Biochemist: The target is a YCII-related domain-containing protein from Burkholderiales, possibly just one domain: MEFVLAFQQPPNVYETYADLLKGQQVSLAWKQYMGALAAAGVMRAGRQLDPRNASTVRVRDGQRQGQDGPSPDAHALFGGFVVINVETQAEALHWAELNPNSSAGYTEVIPVLTIIHA

The starting binder is a nanobody, numbered sequentially along its chain: EVQLVESGGGLVQAGGSLRLSCAASGSISSANMVGWYRQAPGKQRVVVASILNSGSILYSNSVKGRFTISRDNAKNTVYLQMNSLKPEDTAVYYCWLLGPGWEDYWGQGTQVTVSS

Predicted structure:
Amino acid sequence: MEFVLAFQQPPNVYETYADLLKGQQVSLAWKQYMGALAAAGVMRAGRQLDPRNASTVRVRDGQRQGQDGPSPDAHALFGGFVVINVETQAEALHWAELNPNSSAGYTEVIPVLTIIHA
Amino acid sequence: EVQLVESGGGLVQAGGSLRLSCAASGSISSANMVGWYRQAPGKQRVVVASILNSGSILYSNSVKGRFTISRDNAKNTVYLQMNSLKPEDTAVYYCWLLGPGWEDYWGQGTQVTVSS
Repeated sequence: MEFVLAFQQPPNVYETYADLLKGQQVSLAWKQYMGALAAAGVMRAGRQLDPRNASTVRVRDGQRQGQDGPSPDAHALFGGFVVINVETQAEALHWAELNPNSSAGYTEVIPVLTIIHA
Repeated sequence: EVQLVESGGGLVQAGGSLRLSCAASGSISSANMVGWYRQAPGKQRVVVASILNSGSILYSNSVKGRFTISRDNAKNTVYLQMNSLKPEDTAVYYCWLLGPGWEDYWGQGTQVTVSS
């Protein structure tokens, strides 16, 4: 079964990451976390993201609306994701409990639809 | 650097029991994960049981209720008690440790063979 693990961070975490050394440590932790998934044989894909430099676009009444930054409704920033292939949701939750960035965030475990995306 | 040494494997009849041990050369108390994986001939290595730093424990569905993972932090040792063994449990069993810096360590493996 495939799951997306979506790692969400509170915006204030990124205030402490303005330090270059702390930013490098976070990127290393991401690479190492993905390496651990690969060593366990479950890794399919993954990317660390830069949500502070995101843009948001929507269409309302036929009009494109855009802004710099993440959605104004977001309570957390989307810091990265992995796609894993495991036998059970319990295995996916087991990996999701480990946080490669900080303990202040959370992880959404989202099963991948297999038929709709054909 | 951590070295992992498994022991306790062997040949056993179906319905029998074995206890695997994994001695670590360093501390396991700070590890992100300690666990047991197995690889049957011609198959990929898969999880059997795992303990996170939080104390949360995972068992694969195929071993749940039959196998028990435990650890002794004072001895830097991880155990796998395997009861009600089946021929399908035949594999090389590997100890795995994910250190606090996310460095992964594998043991050399111990063979478990369950005869019918």

Where do they meet?

Structural biologist: Mainly on two helical stretches of the target, Ala29 to Ala40 and Ala90 to Leu98. The binder's CDR3 covers much of the first, while CDR1 and CDR2 face the second. Every structure and binding outcome here is a computed prediction, with no assay behind it. Each mutant is compared with the parent, the best design so far.

Biochemist: In CDR3, Asp104 rests against the target's Ala39. Is Asp104Pro predicted to bind better, worse or the same?

Structural biologist: Far better, and it becomes the parent. Proline keeps that contact, while the binder's Trp96 trades the target's Trp95 for Ala39. A nonpolar ring probably suits alanine's methyl group better than a charge does, and may also stiffen the loop.

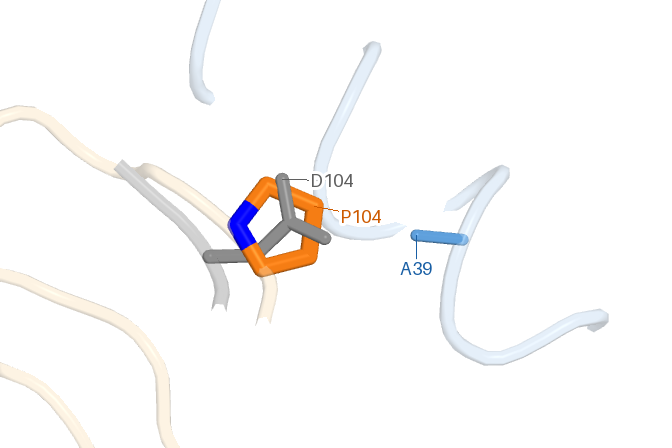
Asp104Pro beside target Ala39, with the old side chain gray, the new one orange and target residues blue. Dashes in these pictures mark polar contacts in a single prediction; some don't hold up in repeat predictions, and the text doesn't count them.

Biochemist: The binder's Ile57, in CDR2, grazes target His94, and its Leu98, in CDR3, sits against target Ala36. Is Ile57Val with Leu98Trp harmful or helpful?

Structural biologist: Very harmful, apparently: the prediction yields no reliable complex. Tryptophan may be too bulky against the helix, but the two edits can't be separated.

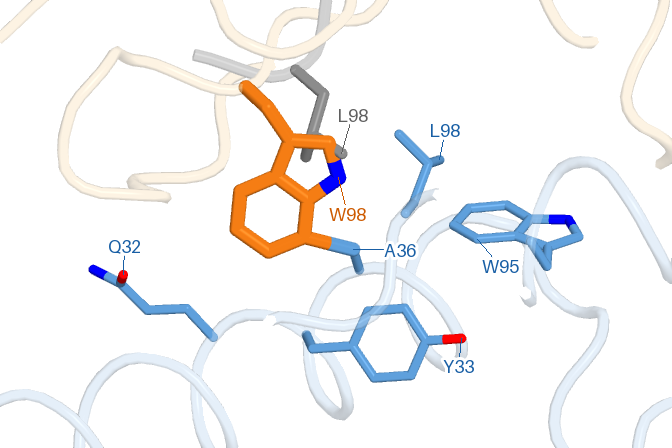
Binder Leu98Trp near target Tyr33, Ala36 and Trp95.

Biochemist: Ser56 in CDR2 hydrogen-bonds to target Glu97, and the backbone of Gly101 in CDR3 to target Gln32. What's the predicted outcome of Ser56Pro with Gly101Phe?

Structural biologist: A large reduction. Both bonds go. Proline only brushes the target's His94 and Glu97, and phenylalanine its Gln32, while the binder's Ser50 and Trp102 lose some packing. Proline cannot donate a hydrogen bond, and phenylalanine lacks glycine's backbone freedom, so either could be responsible.

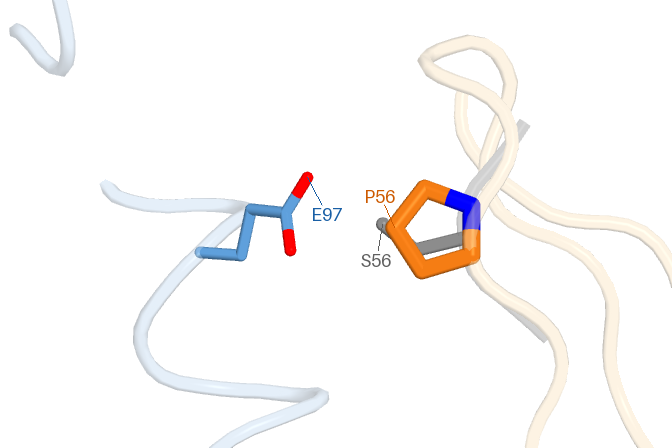
Ser56Pro beside target Glu97.

Biochemist: Met33 in CDR1 lies against the target's Trp95 and Leu98, and Leu52 in CDR2 against its His94, Glu97 and Leu98. Tell me whether Met33Phe with Leu52Ile affects binding.

Structural biologist: It seems to: predicted binding weakens sharply, with no dependable placement. Both replacements stay hydrophobic, so I suspect shape. A rigid ring replaces a flexible chain, and isoleucine branches closer to the backbone than leucine.

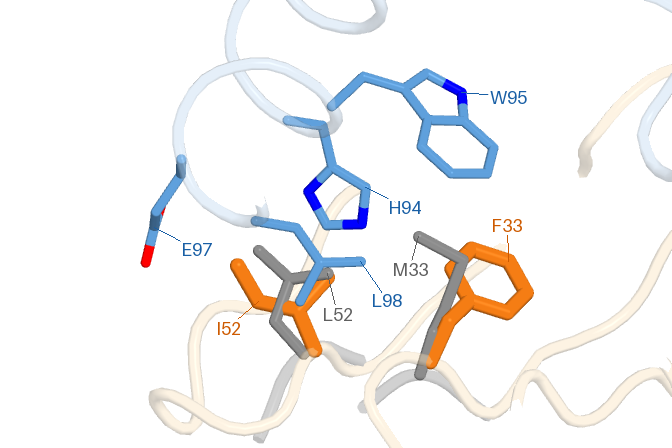
Met33Phe and Leu52Ile laid onto the parent's pose, near target His94, Trp95, Glu97 and Leu98.

Biochemist: Asn32 in CDR1 contacts the target's Leu98, and Ile57 skims its His94. Would Asn32Leu with Ile57Leu bind better or worse?

Structural biologist: Better than the parent in the prediction, so both edits carry forward. Each leucine only grazes the same partner, while the binder's Trp106 gains a hydrogen bond to the backbone of target Ala39. The edited residues' own contacts don't explain the gain, and neither can take the credit alone.

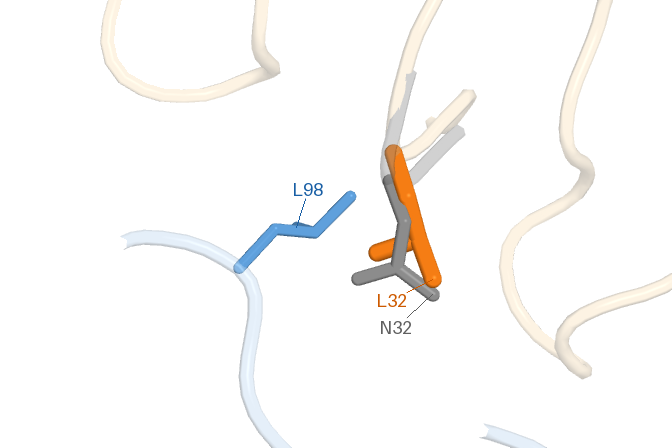
Asn32Leu beside target Leu98.

Biochemist: In CDR2, Asn53 lightly touches the target's Leu98, and Leu58 nestles against its Ala90, Glu91 and His94. Is Asn53Leu with Leu58Tyr better, worse or the same?

Structural biologist: Predicted to be far worse, without a convincing bound arrangement. Leu58 has more packing to lose, and tyrosine may not fit there, though Asn53Leu could also contribute.

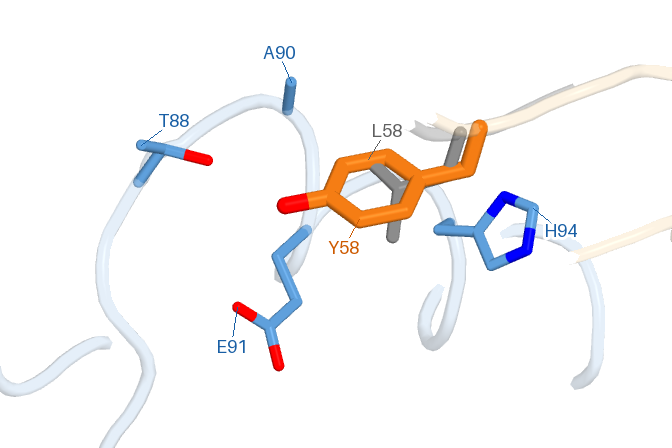
Leu58Tyr laid onto the parent's pose, near target Ala90, Glu91 and His94.

Biochemist: Back to Leu52, which touches the target's His94, Glu97 and Leu98. Is Leu52Phe alone harmful or helpful?

Structural biologist: Harmful, according to the model. The ring keeps His94 and Leu98 but loses Glu97. The binder's Ser50 loses its hydrogen bond to target His94, and its Met33 and Val47 lose contacts. Framework residues Tyr37 and Asn61 reach the target's Ala40 and Glu87 instead, which suggests that the larger side chain shifts the binder.

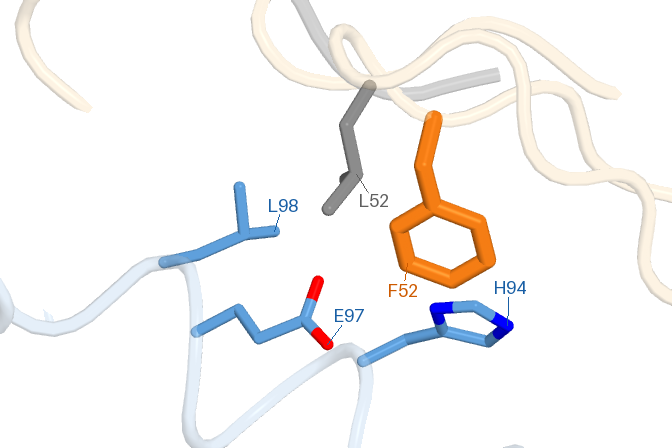
Leu52Phe near target His94, Glu97 and Leu98.

Biochemist: Met33 covers the target's Trp95 and Leu98, and Asn53 just reaches that leucine. What's the outcome of Met33Gln with Asn53Asp?

Structural biologist: A large predicted reduction, and the binder finds no trustworthy position. Glutamine is about methionine's length but polar, and aspartate adds a charge. Either might be unwelcome beside this hydrophobic patch.

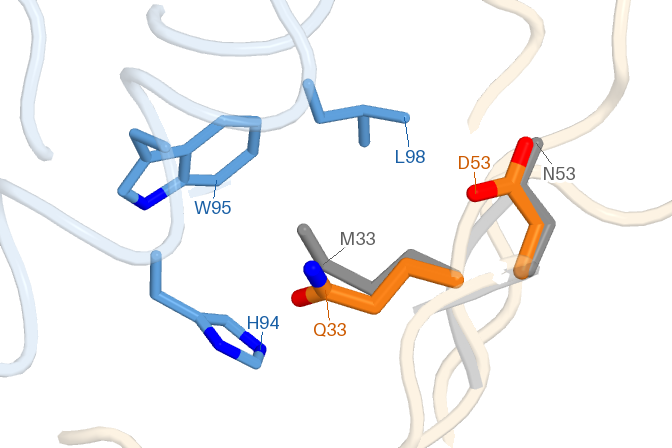
Met33Gln and Asn53Asp laid onto the parent's pose, near target His94, Trp95 and Leu98.

Biochemist: Tell me whether Leu52Trp, at that same contact with target His94, Glu97 and Leu98, affects binding.

Structural biologist: It seems to: modelled binding weakens greatly, and no credible complex emerges. Tryptophan is bigger than phenylalanine and does more damage, consistent with limited room against the helix.

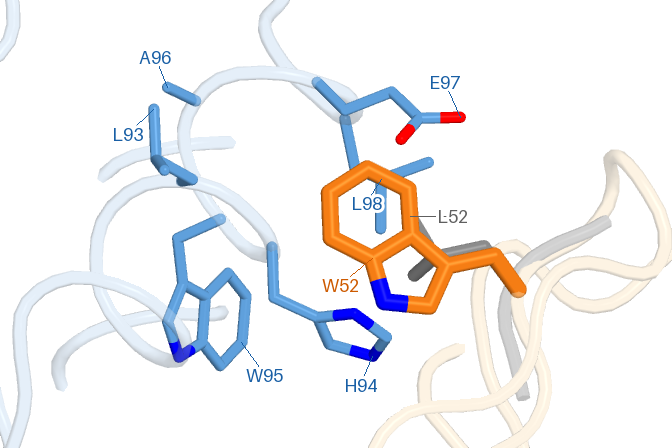
Leu52Trp laid onto the parent's pose, near target His94, Glu97 and Leu98.

Biochemist: Ser50 in CDR2 both packs against target His94 and hydrogen-bonds to it. Would Ser50Thr bind better or worse?

Structural biologist: Far worse than the parent, the prediction says, with the placement left uncertain. Threonine keeps the hydroxyl and adds only a methyl. That methyl may crowd the histidine or turn the hydroxyl away.

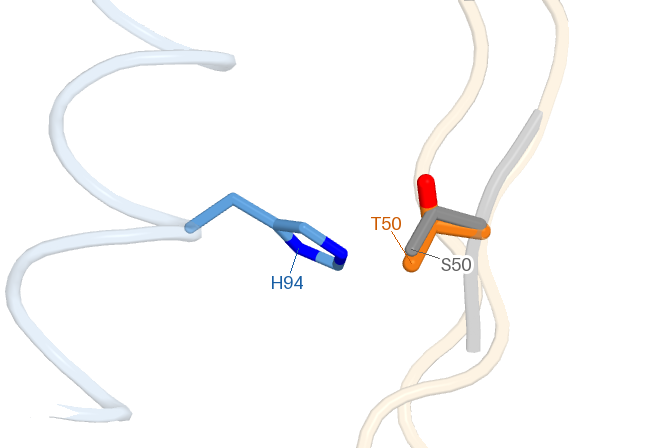
Ser50Thr laid onto the parent's pose, beside target His94.

Biochemist: Trp96 in CDR3 now lies over the target's Ala39 and Ala40. Is Trp96Glu better, worse or the same?

Structural biologist: Far worse in the model. Glutamate makes no consistent target contact. The binder's Met33, Ser50 and Gly101 also lose interactions, although its Leu57 and Trp102 gain some. The two alanines probably need a broad nonpolar cover, which a smaller, charged side chain cannot supply.

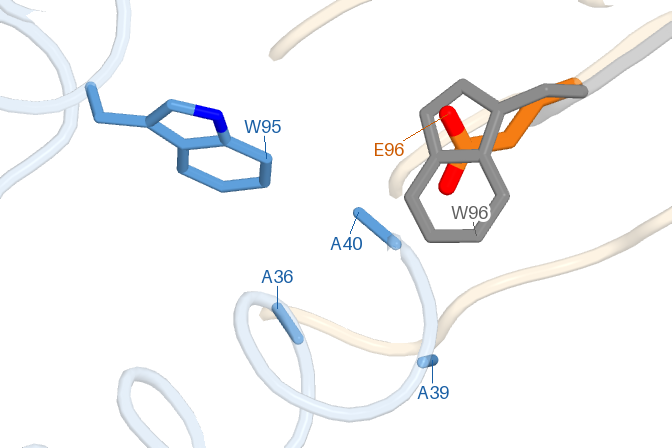
Trp96Glu near target Ala36, Ala39, Ala40 and Trp95.

Biochemist: Trp102, also in CDR3, sits against the target's Gln32, Tyr33 and Leu98. Is Trp102Tyr harmful or helpful?

Structural biologist: Helpful, going by the prediction, and this becomes the parent. Tyrosine packs against the target's Gln32, Tyr33 and Ala36 and hydrogen-bonds to the backbone of its Leu98. The binder's Gly101 loses its bond to Gln32, but an aromatic ring with a polar tip apparently more than compensates.

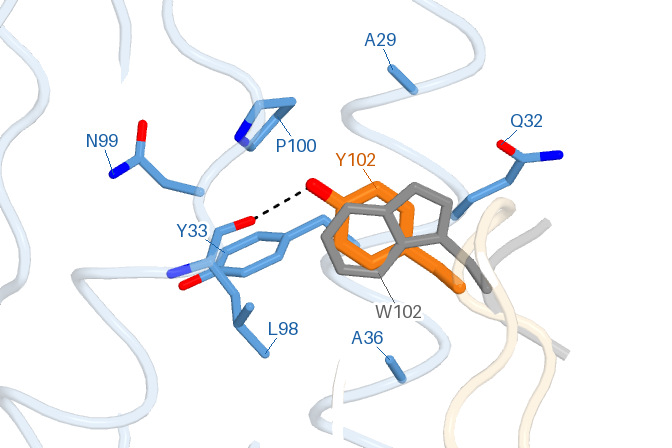
Trp102Tyr near target Gln32, Tyr33, Ala36 and Leu98.

Biochemist: Tyr102 holds those contacts, and the binder's own Leu98 also touches target Ala36. What's the outcome of Leu98Tyr with Tyr102Phe?

Structural biologist: A steep predicted reduction, with no well-defined complex. Phenylalanine lacks the hydroxyl that presumably makes the backbone bond. However, both mutants with an aromatic at binder position 98 fare badly, so crowding there is also plausible.

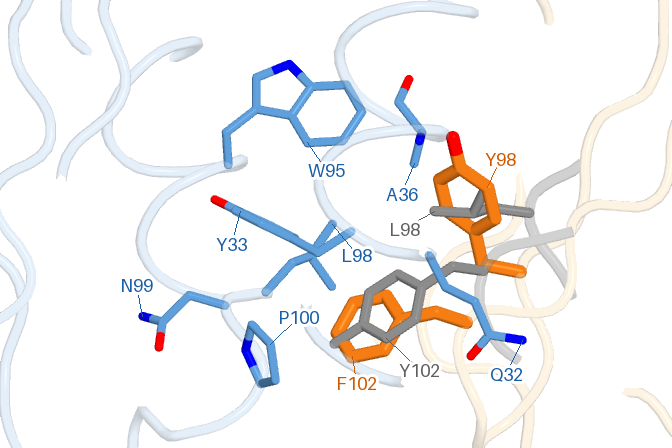
Binder Tyr102Phe and Leu98Tyr near target Gln32, Tyr33, Ala36 and Leu98.

Biochemist: Ser54 in CDR2 hydrogen-bonds to target Glu97. Tell me whether Ser54Asn affects binding.

Structural biologist: It seems to: predicted binding weakens. Yet asparagine keeps the bond, and the binder's Tyr102 gains contact with target Pro100, so the contacts don't account for it. Perhaps the shorter serine fits the loop more comfortably.

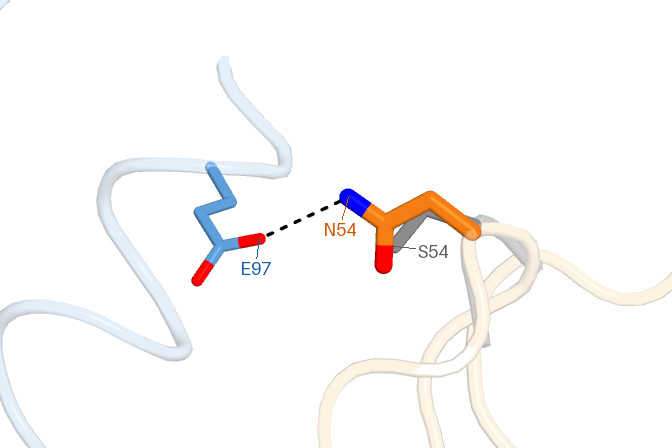
Ser54Asn beside target Glu97.

Biochemist: Met33 meets the target's Trp95 and Leu98, and Pro104 its Ala39. Would Met33Gln with Pro104Ser bind better or worse?

Structural biologist: Much worse than the parent, as computed, and no pose is reliable. Both edits put polar groups against nonpolar partners. Glutamine at 33 appears in two poor mutants, but never alone, and this one also gives up the favorable proline.

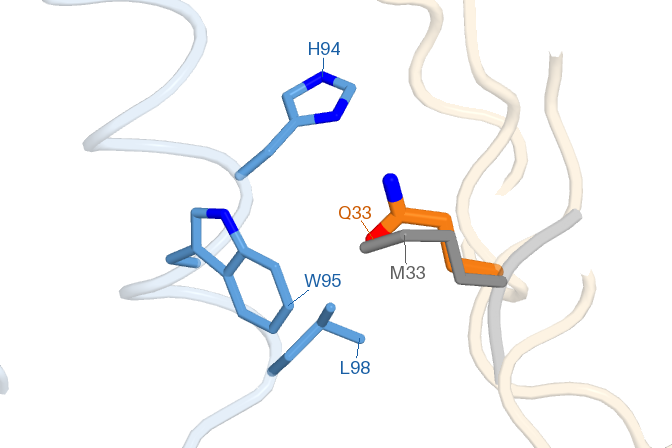
Met33Gln near target His94, Trp95 and Leu98.

Biochemist: Leu52 contacts the target's His94, Glu97 and Leu98, and Trp96 its Ala39 and Ala40. Is Leu52His with Trp96Met better, worse or the same?

Structural biologist: Predicted far worse. Histidine keeps all three partners, but methionine holds no steady contact. The binder's Ser50 and Ser54 lose their hydrogen bonds, while its Asn61 gains one to target Glu87. Histidine may disturb its CDR2 neighbors, and methionine may be too slender to replace tryptophan.

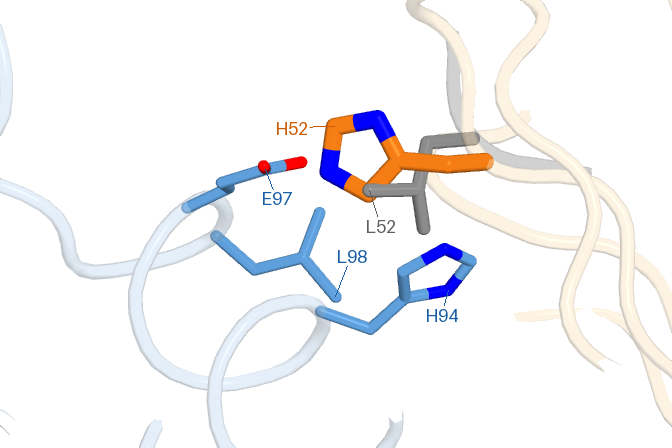
Leu52His near target His94, Glu97 and Leu98.

Biochemist: Ile51 in CDR2 hardly reaches target His94. Is Ile51Lys harmful or helpful?

Structural biologist: Neither, apparently: predicted binding is about the same, so the parent stays. Lysine makes the same faint contact, suggesting that this side chain contributes little to the interface.

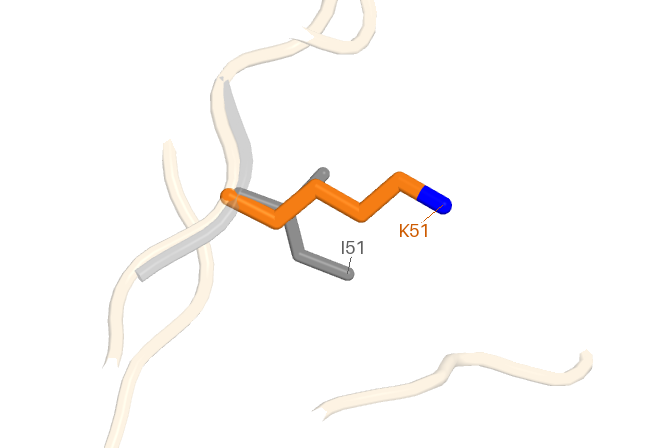
Ile51Lys, with no target residue close enough to be drawn.

Biochemist: Which design is best overall?

Structural biologist: The one carrying Asn32Leu, Ile57Leu, Trp102Tyr and Asp104Pro. It is predicted to bind far better than the start, with a confidently modelled interface: EVQLVESGGGLVQAGGSLRLSCAASGSISSALMVGWYRQAPGKQRVVVASILNSGSLLYSNSVKGRFTISRDNAKNTVYLQMNSLKPEDTAVYYCWLLGPGYEPYWGQGTQVTVSS

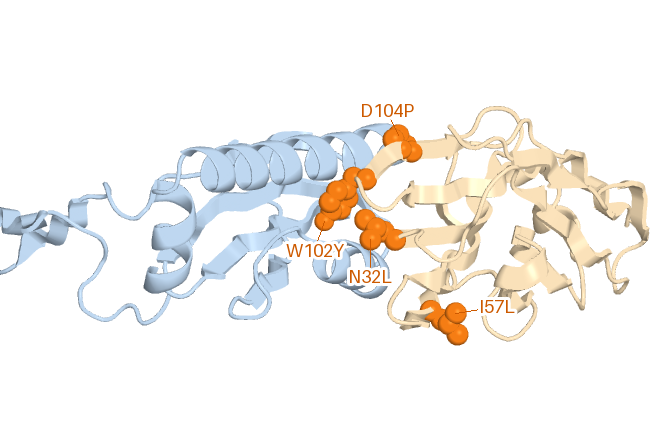
The final complex, with the target pale blue, the binder pale orange and the side chains that differ from the start as orange spheres.

Biochemist: So what does this target want from a binder?

Structural biologist: The predictions favor nonpolar cover over the target's Ala36, Ala39 and Ala40, supplied by the binder's Leu98, Trp96 and Pro104. They prefer tyrosine to tryptophan at 102, where it packs against that helix and bonds to the backbone of target Leu98.

On the other helix, they favor small hydrogen-bonding side chains: Ser50 for target His94, and Ser54 and Ser56 for target Glu97. Around these sit the binder's aliphatic Leu52 and Leu58, with its flexible Met33 over the target's Trp95 and Leu98.

They argue against charge at 96 or 104, large rings at 52, and even modest enlargement of Ser50 or Ser54. Aromatics at binder positions 33, 58, 98 and 101, glutamine at 33 and proline at 56 also look unfavorable, though that evidence comes only from paired edits.